# Nanobody substitutions at the ThiS interface

The target was the thiamine biosynthesis protein ThiS from *Corynebacterium bovis*. Its binding site consisted mostly of strands and neighboring loops, combining hydrophobic side chains, glycines and acidic residues.

Target sequence: MERMMICTDVNGEEHCVEPATTVAELVGGIVDSTRGIAVAVDGRVLPRDRWSETLGDLRPESVDILTVVQGG

Starting nanobody (VHH) sequence: QVQLVEYGGGSVQAGGYLRLSCVASGSTSSILITGWYRQAPGKERELVASITNVGRTRYADSVKGRFTISRDNAKNTVYLQMNSLKPEDTAVYYCAATTVPRADIPYWGQGTQVTVSS

The predicted pose of the binder on its target:
């Protein structure tokens, strides 16, 4: 049986995960710490209390994981 | 900690253009994403365009090809260039910024009226 995966663009790179993967799990697999970050789904910030939602439910075209960009 | 002020609203005939500015002050280095929203009377506020602190943009389908969001970091300013305006674009336009550490509560500007007459 084929495994079904949800693929989405995260910060310009394709990530494919199982449909039951939560936003929290996706982000936690990419960043070392979720402190001080925001997540936008299709251009809208997803509040932290919605990070339990799954990629299968959200079916995002894009996800932006954003931290402070510092030059120094 | 962040204050946002919108400029550039006004009245214009259909087919015209306007450029909105959102000037940020305060802890501006903490801004992660800036968005332009609009609210027409009797409607919910909707996202028009957004730009991240790394320059990635997104647009509502209704404005793609007509509106352009851009950022000038030296001026702490985000612009919305609105071309080919339609009466349906009439709304109060708000700038919003999402910042660290409380990214789920954006800062909002007071809004600027855009009116497009046919």
């Amino acid at each position: 049986m084929e495994r079904m995966m949800i693929c989405t663009d995260v910060n310009g790179e394709e990530h494919c995960v199982e449909p039951a993967t939560t936003v929290a799990e996706l982000v936690g697999g990419i960043v070392d710490s979720t402190r001080g970050i925001a997540v936008a789904v299709d251009g809208r910030v997803l509040p932290r209390d919605r990070w339990s939602e799954t990629l299968g439910d959200l079916r995002p075209e894009s996800v932006d994981i954003l931290t402070v960009v510092q030059g120094g | 900690q962040v204050q946002l002020v919108e400029y550039g609203g006004g009245s214009v005939q259909a087919g015209g253009y306007l450029r909105l500015s959102c000037v940020a002050s305060g802890s501006t280095s903490s801004i992660l994403i800036t968005g332009w929203y609009r609210q027409a009377p009797g409607k919910e506020r909707e996202l028009v365009a957004s730009i991240t602190n790394v320059g990635r943009t997104r647009y509502a389908d209704s404005v793609k090809g007509r509106f352009t969001i851009s950022r000038d970091n030296a001026k702490n300013t985000v612009y919305l260039q609105m071309n080919s305006l339609k009466p349906e674009d009439t709304a109060v336009y708000y700038c919003a910024a999402t910042t660290v550490p409380r990214a789920d509560i954006p800062y909002w500007g007071q809004g600027t009226q855009v009116t497009v007459s046919s």

All structures and binding effects described here were computed predictions rather than measurements. Numbering is sequential along each chain, without an antibody scheme.

Initially, the binder's CDR1 lay against target Ala38 and Leu66 to Val68. CDR2 hydrogen-bonded to the backbone of target Gly43 and Thr67 and formed salt bridges with Asp9, Glu61 and Asp64, while CDR3 covered target residues including Gly36, Val45 and Pro47. Each variant was made from, and compared with, the best design so far, called the baseline.

## Leu32Phe and Thr98Ser

In the presence of Leu32Phe and Thr98Ser, predicted binding was diminished. Binder Leu32 had rested against target Ala38, Leu66, Thr67 and Val68, and binder Thr98 against target Val45. The variant could not be placed reliably. The ring may have crowded the first site, or the missing methyl group loosened the second.

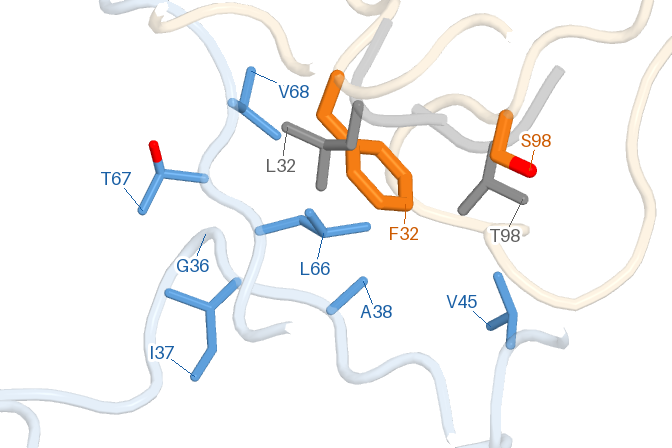
Leu32Phe and Thr98Ser near target Ala38, Val45 and Leu66, with old side chains gray, new ones orange and target residues blue. Throughout, dashed lines are the polar contacts of just the one model drawn; the discussion ignores those that don't recur across predictions.

## Ser30Gly, Thr52Asn and Asn53Tyr

With Ser30Gly, Thr52Asn and Asn53Tyr in place, the binder was predicted to underperform the baseline. Binder Ser30 had no consistent partner, but Thr52 had touched target Leu66, and Asn53 had hydrogen-bonded to the target's Thr67 backbone. No dependable complex emerged. Disturbing either CDR2 contact could have caused the loss.

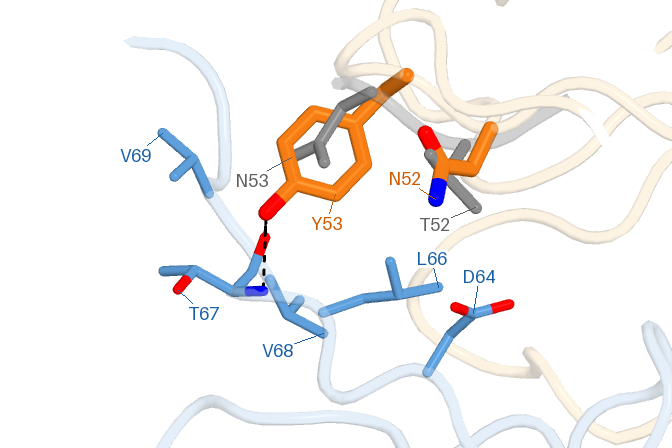
Asn53Tyr and Thr52Asn beside target Leu66, Thr67 and Val69.

## Ile33Met

The computed effect of Ile33Met on binding was strongly favorable. Isoleucine at this CDR1 position had contacted only target Leu66, whereas methionine also reached Ala40 and Gly43. Its longer, flexible, unbranched chain probably filled space over these small residues. Meanwhile, the salt bridge to target Asp9 passed from binder Arg56 to Arg58, and Arg56 stopped packing against target Asp64. This variant became the baseline.

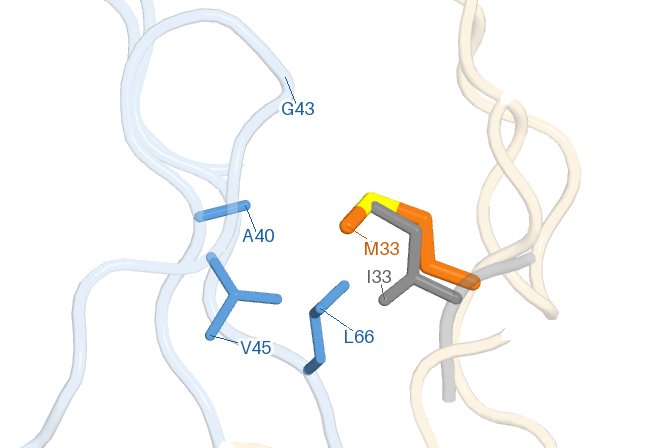
Ile33Met among target Ala40, Gly43, Val45 and Leu66.

## Asp104Gly

The predicted consequence of Asp104Gly was greatly weakened binding. Asp104 in CDR3 had leaned on target Pro47, and the variant had no trustworthy binding geometry. Glycine offers no side chain for that contact and may also have made the loop too mobile.

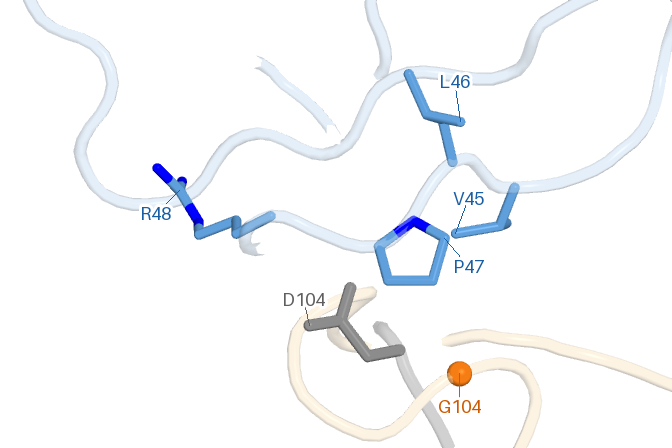
Asp104Gly overlaid on the earlier design's pose, near target Pro47 and Arg48.

## Arg56Thr

For Arg56Thr, the prediction was worse binding. Arg56 in CDR2 had lain against target Asn11 and hydrogen-bonded to its backbone. Threonine kept only the packing, presumably being too short for the bond. The binder shifted: its Ala103 gained contact with target Val45 as Thr98 lost it, and framework Leu47 left target Gly43. Binder Asp61 also moved away from the like-charged target Glu61, evidently without compensating.

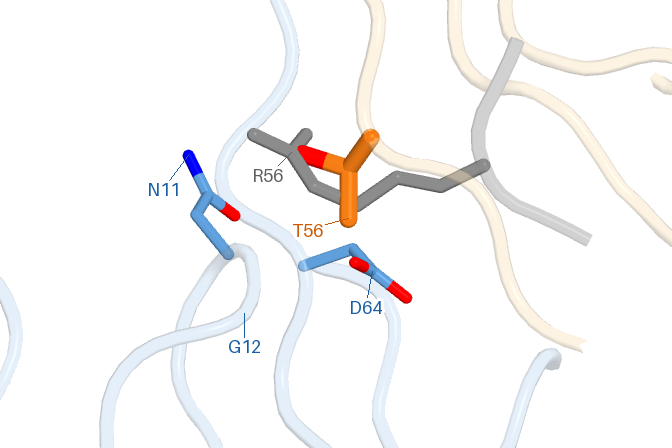
Arg56Thr with target Asn11, Gly12 and Asp64.

## Leu32Arg and Ala103Thr

In the presence of Leu32Arg and Ala103Thr, modelled binding fell sharply. Binder Leu32 had covered target Leu66, Thr67 and Val68, while binder Ala103 only grazed target Ala38 and Val45. The new contacts were uncertain. Placing a charge against a largely nonpolar patch was a plausible cost, although the threonine may have contributed.

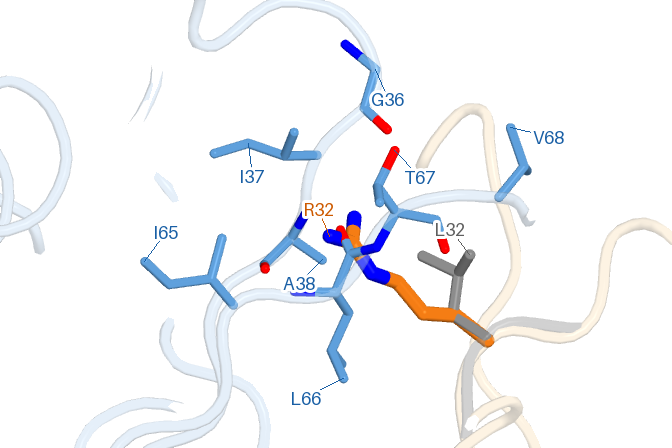
Leu32Arg overlaid on the earlier design's pose, near target Leu66, Thr67 and Val68.

## Met33Val, Thr98Ser and Asp104Ala

With Met33Val, Thr98Ser and Asp104Ala in place, predicted binding dropped far below the baseline. Each shortened a contacting binder side chain: Met33 over target Ala40, Gly43 and Leu66, Thr98 at target Val45, and Asp104 at target Pro47. No reliable arrangement was found, and lost packing at any of these sites could have been responsible.

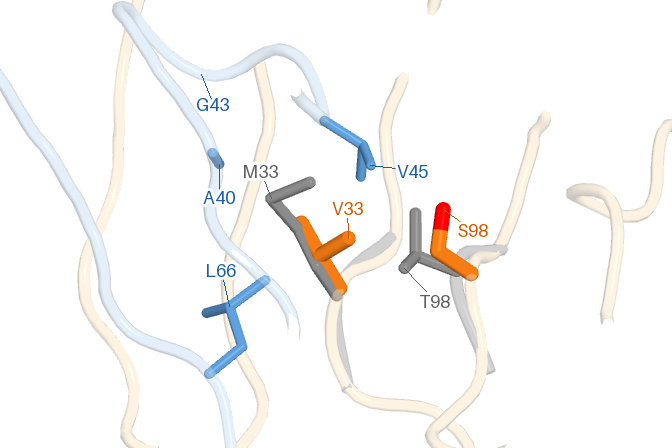
Met33Val and Thr98Ser overlaid on the earlier design's pose, near target Ala40, Val45 and Leu66.

## Arg56Asn and Asp104Ile

The computed effect of Arg56Asn with Asp104Ile was strongly unfavorable. The pair replaced the binder residues that had met target Asn11 and Pro47, and left the binding orientation unresolved. Both positions had already proved sensitive to single substitutions, so both may have contributed.

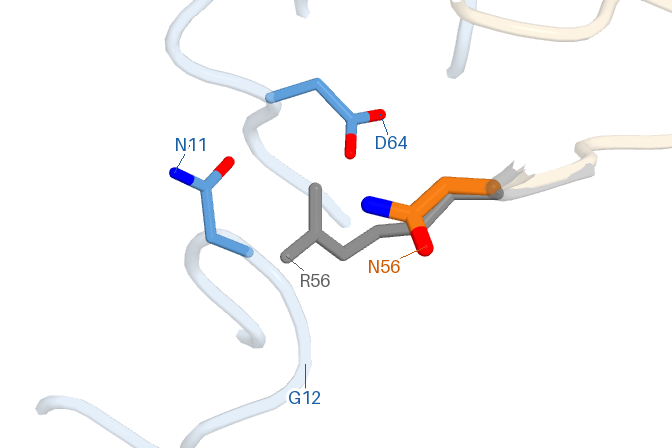
Arg56Asn overlaid on the earlier design's pose, near target Asn11 and Asp64.

## Arg58Ile

The expected consequence of Arg58Ile was much weaker binding. Arg58 in CDR2 had formed salt bridges with target Asp9 and Asp64, packed against Gly43 and Ser62, and hydrogen-bonded to Ser62. The variant yielded no credible complex. Short, beta-branched isoleucine probably gave up the polar interactions without supplying useful packing in exchange.

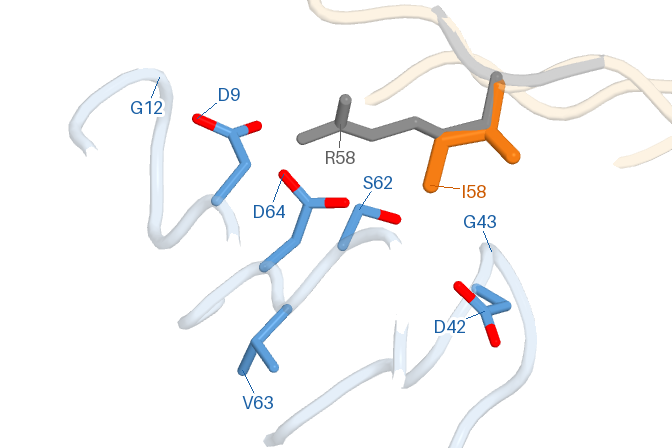
Arg58Ile overlaid on the earlier design's pose, near target Asp9, Ser62 and Asp64.

## Thr98Leu and Asp104Gly

For Thr98Leu with Asp104Gly, the prediction was far worse binding. The original CDR3 residues had touched target Val45 and Pro47, respectively, and their replacements could not be positioned with confidence. Asp104Gly had been very damaging alone, so this variant said little about leucine at binder position 98.

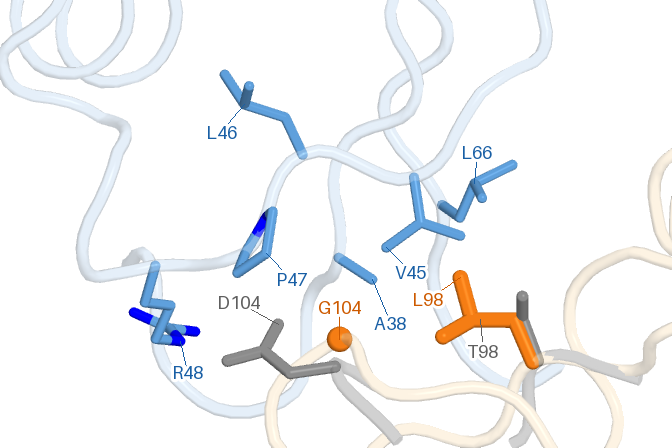
Thr98Leu and Asp104Gly beside target Val45, Pro47 and Arg48.

## Asn53Arg

In the presence of Asn53Arg, predicted binding was greatly diminished. Asn53 in CDR2 had hydrogen-bonded to the backbone of target Thr67, and no convincing fit remained after the change. A compact amide may have matched the distance to that backbone better than a long, charged side chain could.

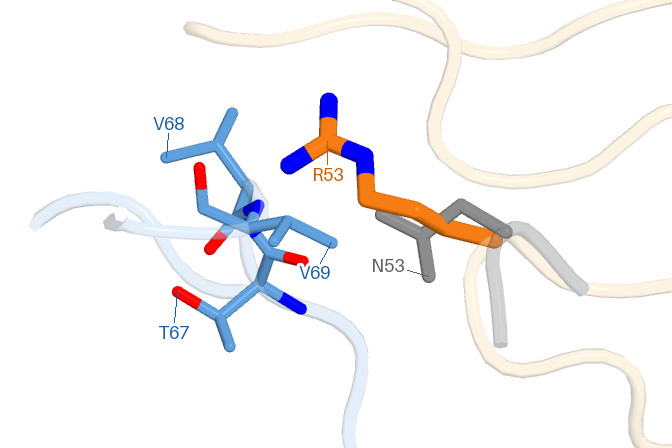
Asn53Arg overlaid on the earlier design's pose, near target Thr67, Val68 and Val69.

## Ser30Asn and Met33Val

With Ser30Asn and Met33Val in place, the binder was predicted to underperform the baseline by a wide margin. Binder Ser30 had lacked a stable contact, whereas Met33 had spanned target Ala40, Gly43 and Leu66. Valine's shorter reach was therefore the likelier cause, though it was not tested alone and the variant's geometry was uncertain.

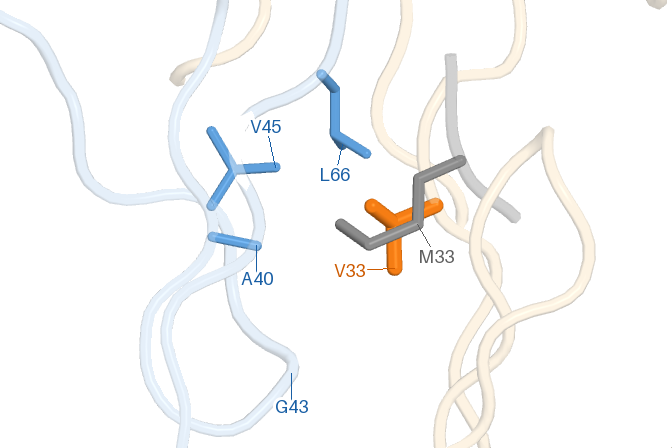
Met33Val among target Ala40, Gly43 and Leu66.

## Met33Ile and Thr52Ala

The modelled effect of Met33Ile with Thr52Ala was highly unfavorable. The first substitution undid the earlier CDR1 gain, and the second trimmed a CDR2 side chain that had rested on target Asp64 and Leu66. The complex was poorly defined. Losing methionine could have sufficed, which left the cost of alanine unknown.

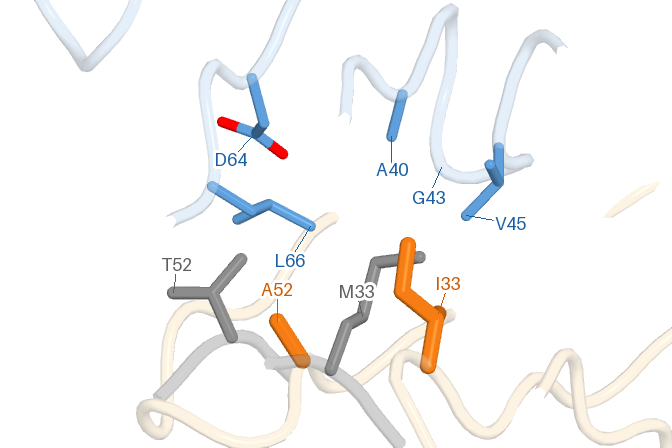
Met33Ile and Thr52Ala with target Ala40, Asp64 and Leu66.

## Ser50Ala, Arg58Ile and Asp104Glu

The predicted consequence of Ser50Ala, Arg58Ile and Asp104Glu was severely weakened binding. Binder Ser50 had only brushed target Gly43, Arg58 had paired with target Asp9 and Asp64, and Asp104 had met target Pro47. New contacts could not be assigned. Because Arg58Ile alone had caused a large loss, the two conservative changes could not be judged.

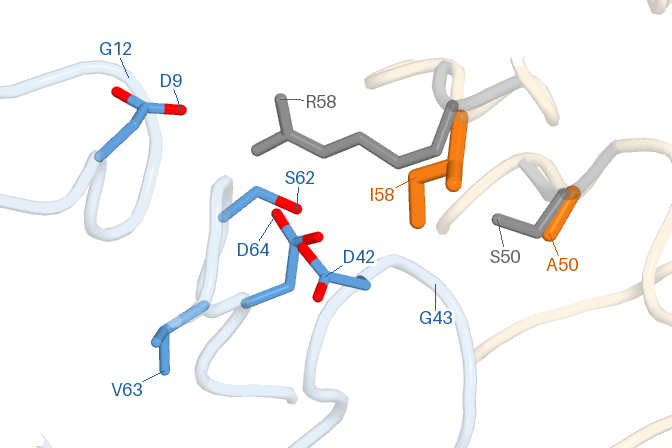
Arg58Ile and Ser50Ala overlaid on the earlier design's pose, near target Asp9, Gly43 and Asp64.

## Ser50Tyr

For Ser50Tyr, the computed verdict was much worse binding. The small CDR2 serine had made only glancing contact with target Gly43. The variant had no well-defined placement, and a likely explanation was that tyrosine's ring found no room so close to the target backbone.

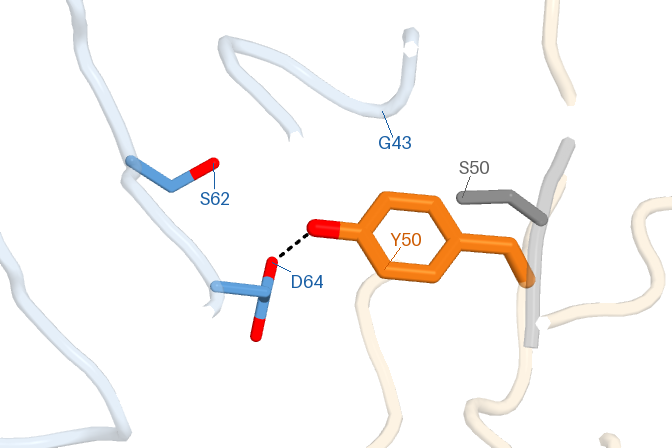
Ser50Tyr beside target Gly43, Ser62 and Asp64.

## Ser30Leu and Arg58Phe

In the presence of Ser30Leu and Arg58Phe, predicted binding was enhanced. Binder Leu30 lightly touched target Val68, where serine had made no lasting contact. Binder Phe58 gave up arginine's salt bridges and hydrogen bond and lay against target Asp42 and Gly43. A flat ring may have suited this glycine-containing loop in a way isoleucine had not.

Elsewhere in the binder, Ser50 gained a hydrogen bond to the target's Gly43 backbone, Arg56 recovered its salt bridge with target Asp9, and Met33 reached target Arg44. Binder Asp61 also no longer sat close to target Glu61. Neither substitution was tested alone, and both entered the baseline.

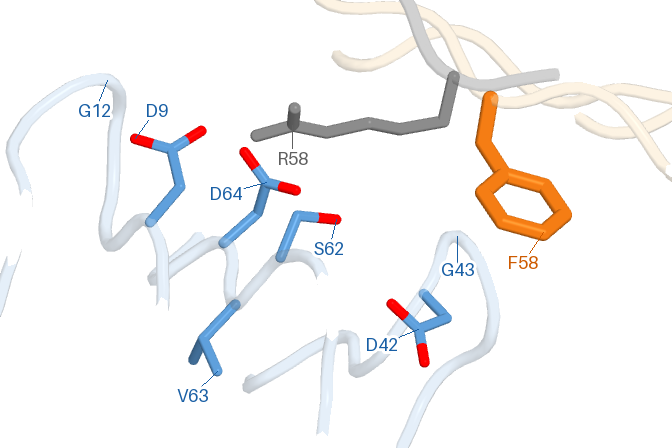
Arg58Phe with target Asp9, Asp42, Gly43 and Asp64.

## Ser29His, Leu32Ile and Thr98Trp

With Ser29His, Leu32Ile and Thr98Trp in place, the binder was predicted to outperform the baseline by a large margin. In CDR1, His29 skimmed target Val68 as serine had, while Ile32 kept target Leu66 and Thr67 and exchanged Val68 for Ala38. In CDR3, Trp98 retained the contact with target Val45, possibly covering it more fully with its broad ring.

Binder Val100 also gained packing against target Gly36 and Ile37, and binder Asp104 gained a hydrogen bond to the target's Arg48 backbone. Binder Met33, Thr52 and Arg56 lost packing against target Arg44, Asp64 and Asn11, respectively. Better seating of CDR3 may have outweighed these losses, but no single substitution could be credited. All three were carried forward.

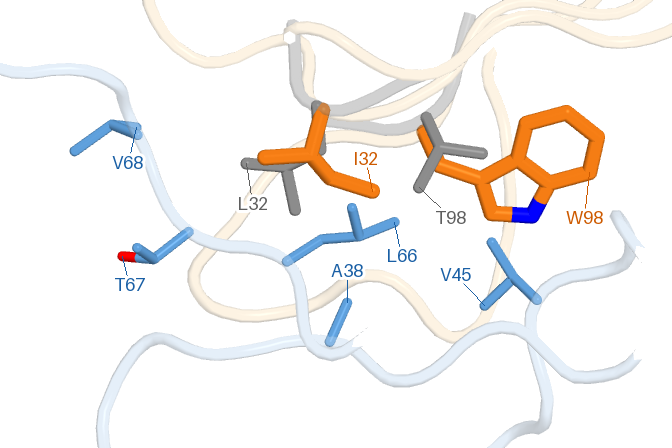
Leu32Ile and Thr98Trp near target Ala38, Val45 and Leu66.

## Leu30Pro and Ser50Tyr

The computed effect of Leu30Pro with Ser50Tyr was strongly unfavorable. Binder Leu30 had been marginally in contact with target Val68, while binder Ser50 had hydrogen-bonded to the target's Gly43 backbone. No reliable complex was obtained. Tyrosine probably crowded the site, consistent with its earlier result, and proline may also have distorted CDR1.

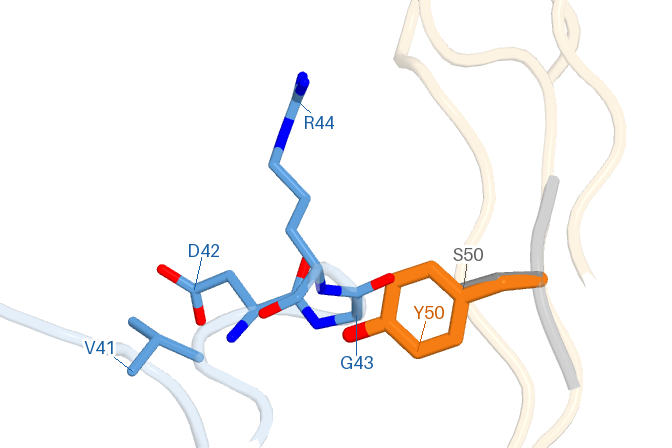
Ser50Tyr overlaid on the earlier design's pose, near target Asp42, Gly43 and Arg44.

## Val100Phe

For Val100Phe, the prediction was worse binding. Val100 in CDR3 had rested on target Gly36 and Ile37, and phenylalanine added Ala38, Thr67 and Val68. Binder Phe58 also gained target Asp64, while binder Ile32 lost target Ala38. The ring may have competed with Ile32 for space, but the contacts did not clearly explain the decline.

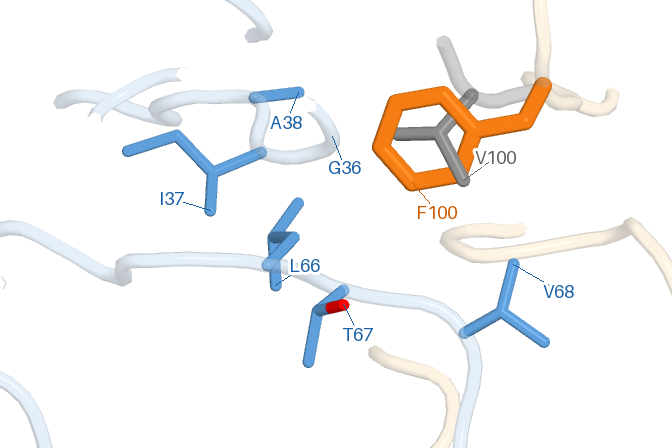
Val100Phe among target Gly36, Ile37, Ala38 and Val68.

## The resulting design and the target's preferences

The best design carried Ser29His, Ser30Leu, Leu32Ile, Ile33Met, Arg58Phe and Thr98Trp. It was predicted to bind far better than the starting nanobody, with a confidently modelled interface.

Final sequence: QVQLVEYGGGSVQAGGYLRLSCVASGSTHLIIMTGWYRQAPGKERELVASITNVGRTFYADSVKGRFTISRDNAKNTVYLQMNSLKPEDTAVYYCAAWTVPRADIPYWGQGTQVTVSS

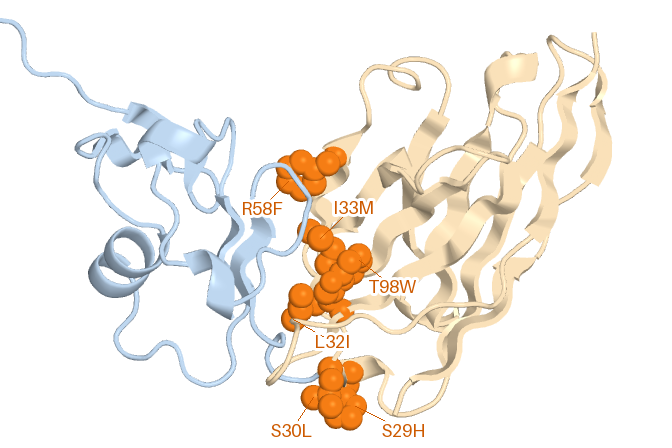
The whole final complex, with the target pale blue, the binder pale orange and side chains that differ from the start as orange spheres.

The predictions favored well-fitted hydrophobic coverage of target Ala38, Ala40, Val45 and Leu66. Long, flexible methionine at binder position 33 had the clearest support, as the only gain from a single substitution. Binder Ile32 and Trp98, and aromatic Phe58 against target Asp42 and Gly43, were favored within combinations, as were the peripheral binder residues His29 and Leu30.

Around that patch, the predictions favored keeping the binder's short polar residues Ser50, Asn53 and Asp104, which hydrogen-bonded to the target backbone at Gly43, Thr67 and Arg48, respectively. They also favored the long, positive binder Arg56, finally paired with target Asp9 and Asp64. Binder Thr52 stayed against target Leu66 but was never changed alone.

The binder changes to avoid, judged by single-substitution predictions, were bulky replacements at positions 50, 53 and 100, threonine at 56, isoleucine at 58 and glycine at 104. Shortening Met33 or placing phenylalanine or arginine at binder position 32 was disfavored in combinations. Overall, the modelled interface appeared to reward matching shape and reach more than simply touching additional target residues.